The surface covered by this nanobody lay on holo-[acyl-carrier-protein] synthase from Chlorobiaceae. It spanned a group of helices and a neighbouring loop region, with charged side chains interspersed among aromatic and aliphatic ones. All structures and binding outcomes here were predicted by computer, and none was measured.

Target sequence: MAIVQEIGMDIINVDRIRTSCNRYGDRFLMKILTENEIALCRKKADMTQSVAARFAAKEALSKALGCGISKQFNWHSVEILNNPEGKPFVRVIDKHSPLSEASISISLSHDKQYATAVVLVS

Starting nanobody: EVQLLESGGGEVQPGGSLRLSCAASGFTLSDYVMSWYRQAPGKQREWVSTISSSGSTRYAESVKGRFTISRDNAKNTLYLQMSSLRAEDTAVYYCAALNVFRPTDGSEEYWGQGTLVTVKP

Here is the predicted structure of the unmutated complex.
């Protein structure tokens, strides 16, 4: 039984993330990110862009799975980290997720206004 | 049909301990970011502690080291263990649930009715 190759994409306005961070503080960050992701994002010059990129990545994964953010896949099912060279990668947290047996490739991009993510699940 | 019901409040002397419970019905508690808030007479409601859906915890500086948030997924119940209580901890304590399925909205979706904690001066 083969894992079907799927693609997902998302784009997010960085100001939407900034507004949520300003209004709700850590509760918003804890909703969408793991402690490891929060720590990584806080090291960045503009934390909001890094948070937005990870938000977009998780939305893109939910689209690739075809389920949206749900009981099957939620914000804490994975974390998006960086290797020593700075390249983003996905670590699966939920061992019972269909993603735990999948190969996941990810690419992130952002500017001051938008963050995007493309994911490939095989 | 969603309910959050707090219990465990009461009167305690300074230095004492209490455990608050918040029983959830109509939804699965571990699908939400759960928080405790408190409101002292004449003051605005303030955040006390939060536990994420994955179990990560955070605390207001005024309660760090004295309060512990936890949950029991089998009982669908949130807890706040309070120790070394002080007069300034006197307040009505509320539990609240933040819906993890809304992408950018951080508003708490459900609130309990509150339970009173009184620490004698």
């Amino acid at each position: 039984m083969a894992i079907v190759q799927e693609i997902g994409m998302d784009i997010i306005n960085v100001d939407r993330i900034r507004t949520s961070c300003n209004r709700y503080g850590d509760r918003f960050l804890m909703k969408i990110l793991t402690e490891n992701e929060i720590a990584l994002c806080r090291k960045k010059a503009d934390m909001t862009q890094s948070v937005a990129a990870r938000f977009a990545a998780k939305e893109a994964l939910s689209k690739a799975l075809g389920c949206g953010i749900s009981k099957q896949f939620n914000w804490h099912s994975v974390e998006i980290l960086n290797n020593p060279e700075g390249k983003p990668f996905v670590r699966v947290i939920d061992k019972h997720s269909p993603l735990s047996e999948a190969s996941i490739s990810i690419s992130l991009s952002h500017d001051k206004q938008y963050a995007t993510a493309v994911v490939l699940v095989s | 049909e969603v309910q959050l019901l707090e219990s465990g409040g009461g009167e305690v002397q300074p230095g004492g301990s209490l455990r608050l419970s918040c029983a959830a019905s109509g939804f699965t508690l571990s699908d939400y970011v759960m928080s405790w808030y408190r409101q002292a007479p004449g003051k605005q409601r303030e955040w006390v502690s939060t536990i994420s859906s994955s179990g990560s915890t955070r605390y207001a500086e005024s309660v760090k080291g004295r309060f512990t948030i936890s949950r029991d997924n089998a009982k669908n119940t949130l807890y706040l263990q309070m120790s070394s209580l002080r007069a300034e901890d006197t307040a009505v304590y509320y539990c609240a649930a933040l819906n993890v399925f809304r992408p950018t909205d951080g508003s708490e979706e459900y609130w309990g009715q509150g339970t009173l904690v009184t620490v004698k001066p």

Residues are numbered sequentially along each chain, without an antibody numbering scheme. At the start, the binder's CDR2 lay against target Met30, Glu35 and His76, and CDR1 reached target Lys31 and Lys71. CDR3 stretched from the target loop at Ile69 to Trp75 across to Arg16, Ser20 and Phe55 in the helices. Each trial made one or two swaps in the template, meaning the best design up to that point.

Trial 1 made the swap S52R in CDR2 and ranked far worse. Binder Ser52 had rested against target Met30, and with arginine there the nanobody could not be placed reliably. A long, charged side chain probably did not fit where a small one had sat.

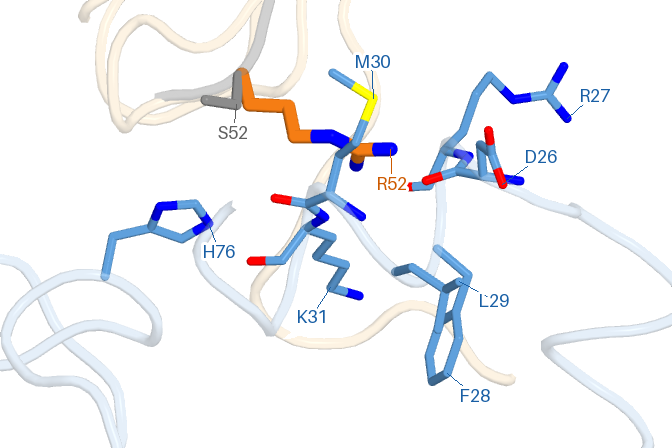
S52R is laid onto the template's pose near target Met30, Lys31 and His76, with the old side chain gray, the new one orange and target residues blue. Dashes in these pictures mark polar contacts in a single prediction; the text counts only contacts that most of the models share.

Trial 2 paired D31S in CDR1 with T104L in CDR3, and computed binding stayed about level. Binder residue 31 lost its salt bridge to target Lys71. Leu104 gave up threonine's hydrogen bonds to target Arg16 and Ser20 and lay against Arg16, Phe28 and Phe55, while binder Pro103 gained contact with target Lys31 and Ile32. A loss and a gain may have cancelled, and neither swap was kept.

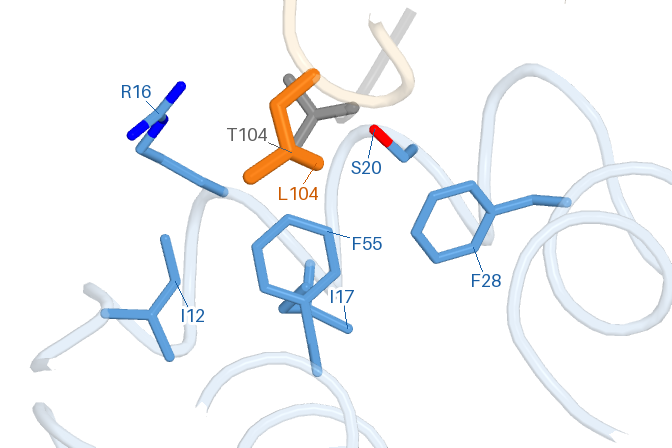
T104L is shown among target Arg16, Ser20, Phe28 and Phe55.

With V33L in CDR1, computed binding went down in trial 3. Binder Val33 had touched target Lys31, whereas the leucine variant had no dependable binding position. Leucine reaches farther than valine and may have crowded the helix.

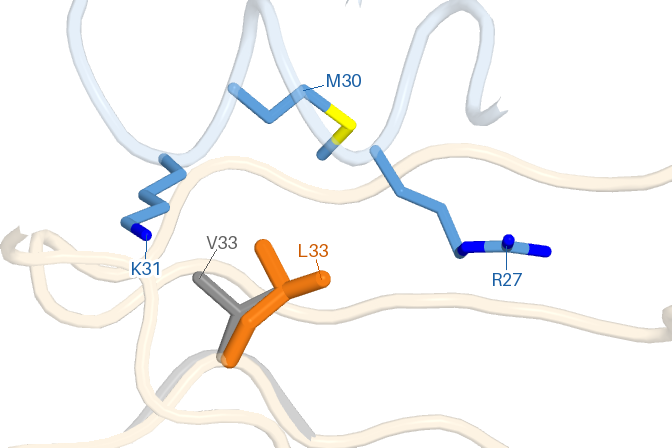
V33L is laid onto the template's pose beside target Arg27, Met30 and Lys31.

R58K, in CDR2, ranked worse in trial 4. Binder Arg58 had formed salt bridges with target Asp26 and Glu35 and leaned on Met30, though it sat near the like charge of Arg42. The lysine variant's placement was uncertain. Lysine keeps the charge, so arginine's flat, branched tip, which can engage several partners, probably mattered.

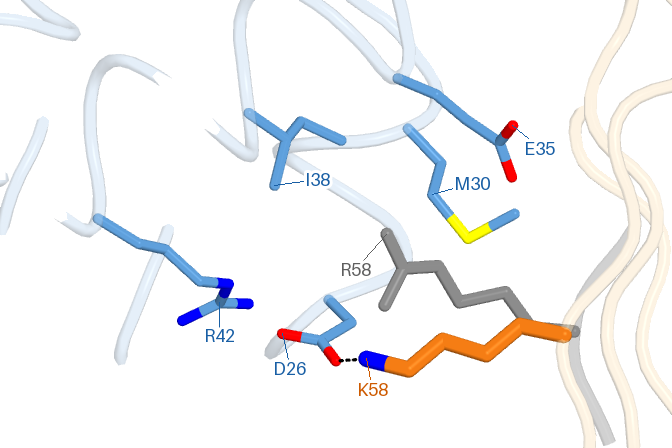
R58K appears with target Asp26, Met30, Glu35 and Arg42.

Trial 5 introduced T104I in CDR3, and computed binding went up sharply. Binder Thr104 had hydrogen-bonded to target Arg16 and, through a backbone contact, to Ser20, while touching Phe55. Isoleucine traded those bonds for packing against Arg16, Phe28 and Phe55, suggesting that this aromatic patch preferred a hydrophobic partner. Leucine had reached the same residues in trial 2 without a gain, which could reflect either its shape or the accompanying D31S. The T104I variant became the template.

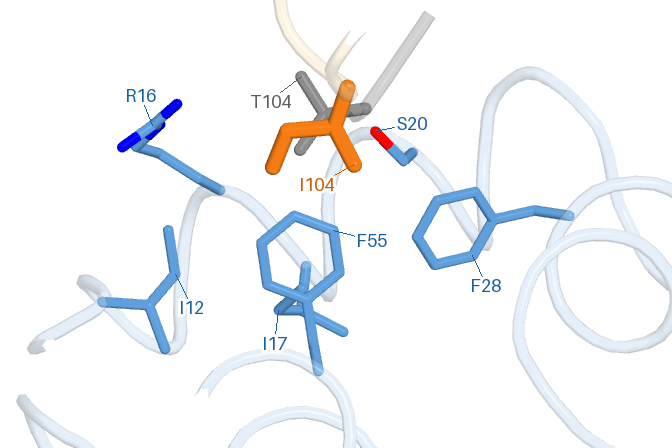
T104I is shown with target Arg16, Ile17, Phe28 and Phe55.

The CDR3 swaps L98Y and F101Y together ranked far worse in trial 6. In the template, binder Leu98 lay against target Tyr24 and Arg27, and binder Phe101 against target Ile69, Ser70 and Lys71. No trustworthy complex emerged for the variant. Extra bulk at 98 or a poorly accommodated hydroxyl at 101 could have been responsible.

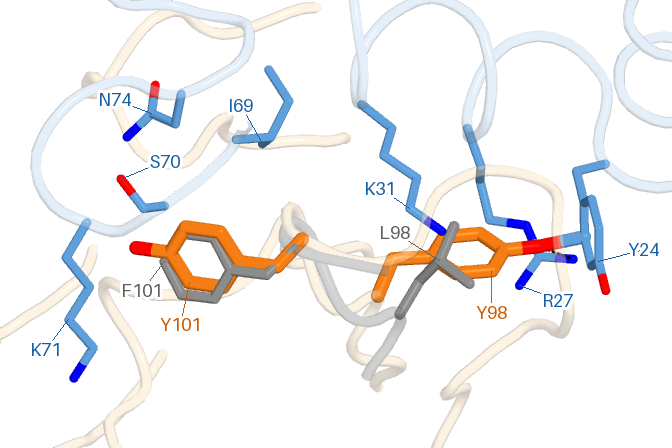
L98Y and F101Y appear with target Tyr24, Arg27, Ile69, Ser70 and Lys71.

In trial 7, S54Q in CDR2 left computed binding essentially unchanged. Glutamine still touched target His76 but lost serine's hydrogen bond to it. New hydrogen bonds from binder Ser53 to target His76 and from binder Ser56 to target Glu35 may have compensated. The template kept Ser54.

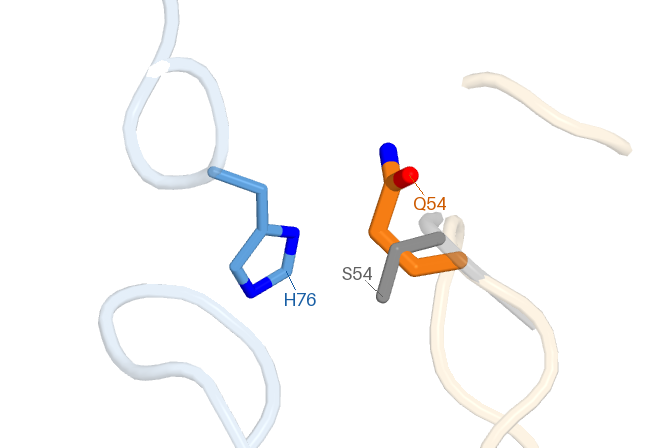
S54Q is shown next to target His76.

Trial 8 combined S53E in CDR2 with L98F in CDR3, and computed binding fell steeply. Binder Ser53 had only grazed target His76, while binder Leu98 had sat against target Tyr24 and Arg27. The variant could not be positioned with confidence. As in trial 6, an aromatic ring at 98 accompanied a large loss, but neither trial isolated it.

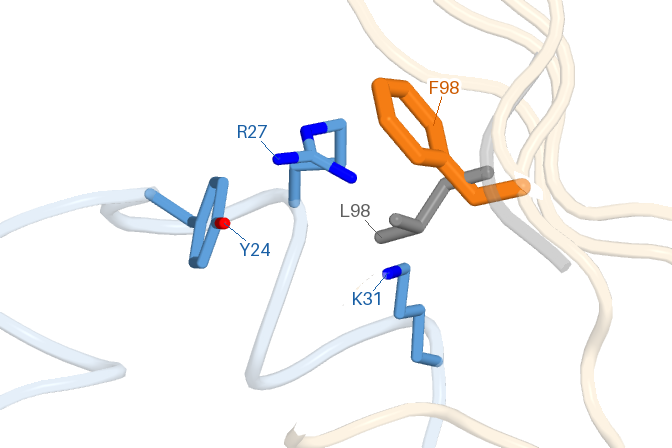
L98F is drawn with target Tyr24, Arg27 and Lys31.

The CDR3 swap F101L ranked worse in trial 9. The binder's phenyl ring had covered target Ile69, Ser70 and Lys71, whereas leucine only brushed Ile69. The backbone hydrogen bond between binder Arg102 and target Lys31 also disappeared, so the ring may have helped to seat the adjoining stretch of CDR3.

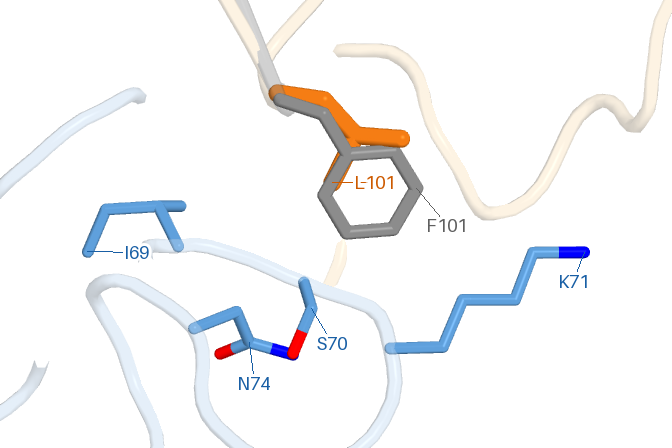
F101L is shown beside target Ile69, Ser70, Lys71 and Asn74.

S52R in CDR2 and R102E in CDR3 sent computed binding far down in trial 10. Binder Ser52 had contacted target Met30, and binder Arg102 had shared a backbone hydrogen bond with target Lys31. The new complex was too uncertain to interpret. Since S52R alone had caused a large drop, this trial said little about glutamate at 102.

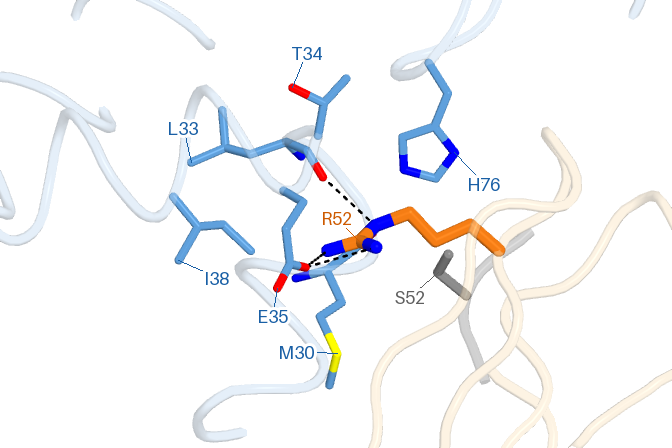
S52R appears with target Met30, Glu35 and His76.

Trial 11 tested V33I in CDR1, which ranked worse. Isoleucine touched target Arg27 and Lys31, just as valine did in the template, but binder Ser56 lost contact with target Glu35. The added carbon may have nudged CDR2 away, although the contacts at 33 itself did not explain the loss.

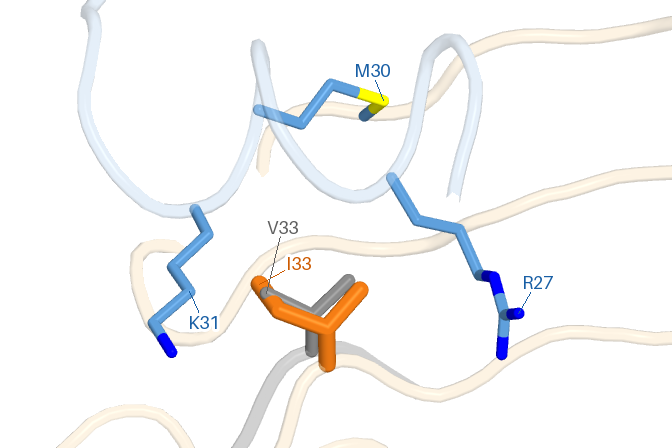
V33I is drawn beside target Arg27, Met30 and Lys31.

When V33I was joined by the CDR3 swap E109D in trial 12, the design ranked far worse. Binder Val33 had lain against target Arg27 and Lys31, and binder Glu109 had formed a salt bridge with that same arginine. The variant had no reliable placement. The drop exceeded that of V33I alone, perhaps because the shorter aspartate reached Arg27 less easily.

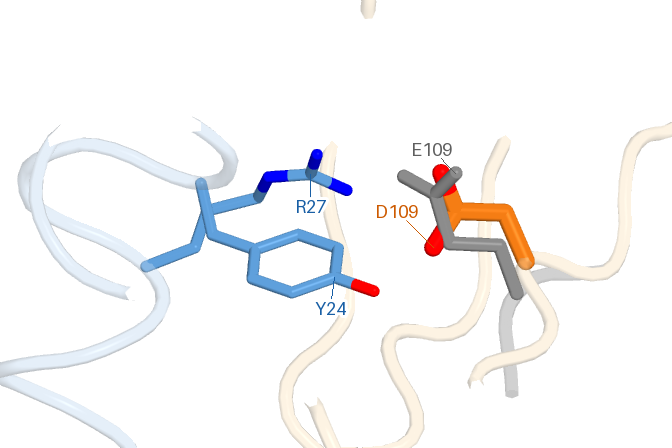
E109D is laid onto the template's pose near target Tyr24 and Arg27.

Trial 13 made the CDR3 swap R102S, and computed binding rose greatly. Serine preserved the backbone hydrogen bond with target Lys31, and further backbone hydrogen bonds linked binder Ile104 to target Ser20 and binder Ser107 to target Tyr24. Removing a bulky positive side chain near Lys31 plausibly let CDR3 settle against this basic surface. R102S joined T104I in the template.

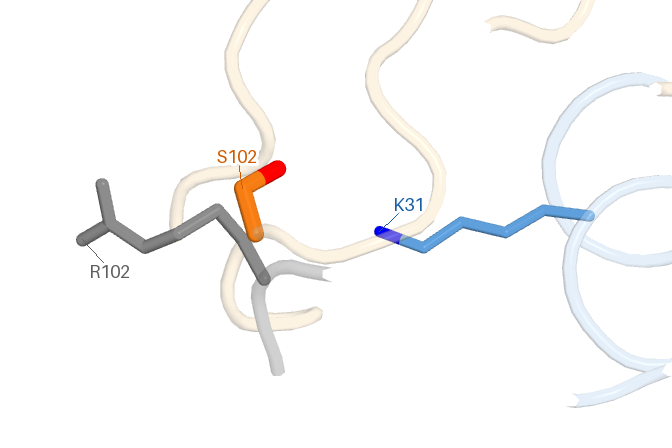
R102S is shown with target Lys31.

I51M in CDR2 and V100W in CDR3 ranked far worse in trial 14. Binder residue 51 lost its faint contact with target Met30. Trp100 retained valine's backbone hydrogen bond to target Trp75 and added packing against Lys31, Ile69, Ser70, Asn74 and Trp75. These broader contacts did not explain the result, and neither swap could be singled out.

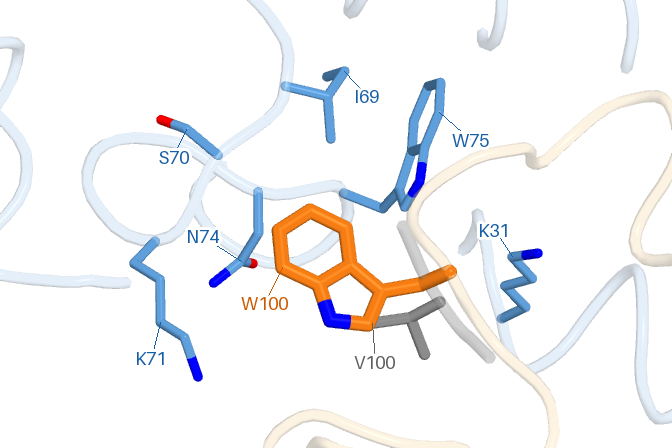
V100W appears among target Lys31, Ile69, Ser70, Asn74 and Trp75.

With S107W in CDR3, computed binding dropped heavily in trial 15. Binder Ser107 had made a hydrogen bond to target Lys31 and a backbone one to Tyr24. Tryptophan lost both and instead pressed against Tyr24, Phe28 and Lys31. Binder Ser102 gained a hydrogen bond to target Lys31 and binder Ile104 reached target Ile17, but binder Val33 parted from target Arg27. The added packing apparently could not replace the polar contacts at 107.

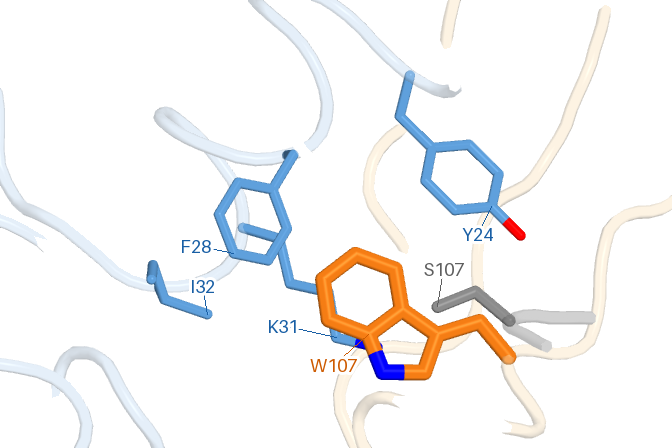
S107W is drawn with target Tyr24, Phe28, Lys31 and Ile32.

Trial 16 brought together S56H in CDR2 and S107E in CDR3, and it ranked better. Binder His56 kept serine's contact with target Glu35 and added a hydrogen bond to it. Binder Glu107 stayed against target Tyr24 and exchanged serine's hydrogen bonds for a salt bridge with Lys31, which also gained a hydrogen bond from binder Ser102. Binder Ile104 lost its backbone bond to target Ser20 but now packed against Ser20 and Ile17. Each new side chain offered a partner to a target charge, so either or both may have helped, and both were kept.

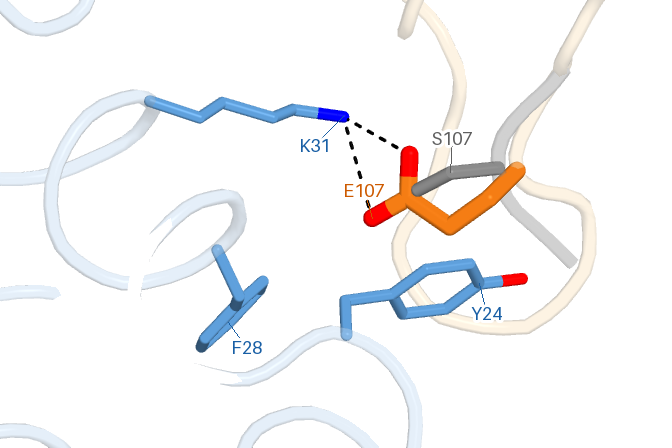
S107E is shown beside target Tyr24, Phe28 and Lys31.

The best design overall came from trial 16. It carried S56H, R102S, T104I and S107E, and it ranked far better than the start.

Final nanobody: EVQLLESGGGEVQPGGSLRLSCAASGFTLSDYVMSWYRQAPGKQREWVSTISSSGHTRYAESVKGRFTISRDNAKNTLYLQMSSLRAEDTAVYYCAALNVFSPIDGEEEYWGQGTLVTVKP

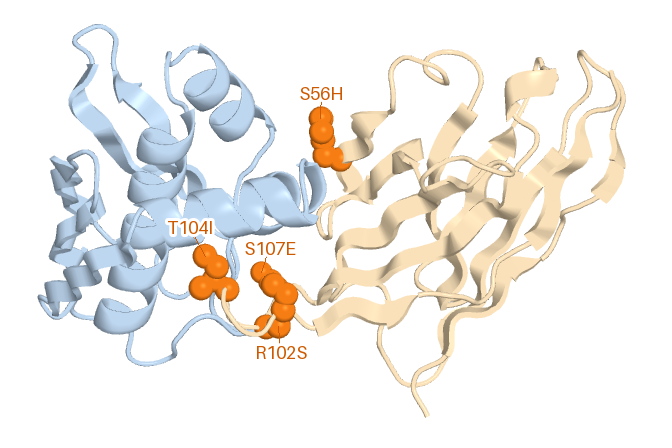
The whole final complex is shown with the target pale blue, the binder pale orange and the side chains from S56H, R102S, T104I and S107E as orange spheres.

The predictions favored a binder whose CDR3 placed isoleucine at 104 against target Phe28 and Phe55, phenylalanine at 101 along target Ile69 to Lys71, and a small, neutral serine at 102 beside target Lys31. Acidic side chains met the target's positive charges in the best design, with binder Asp105, Glu107 and Glu109 paired with target Arg16, Lys31 and Arg27, respectively. Around target Met30 and Glu35, the favored CDR2 had a small residue at 52, arginine at 58 and histidine at 56, though His56 was only tested together with Glu107. Binder position 54 tolerated glutamine.

Added bulk was the main thing the predictions disfavored: arginine at binder position 52, leucine or isoleucine in place of Val33, and tryptophan at 107. Aromatic residues at 98 and 100 and a shorter acid at 109 were also suspect, on the weaker evidence of paired swaps. Computed binding on this surface appeared to depend more on matching size and charge at each position than on touching more of the target.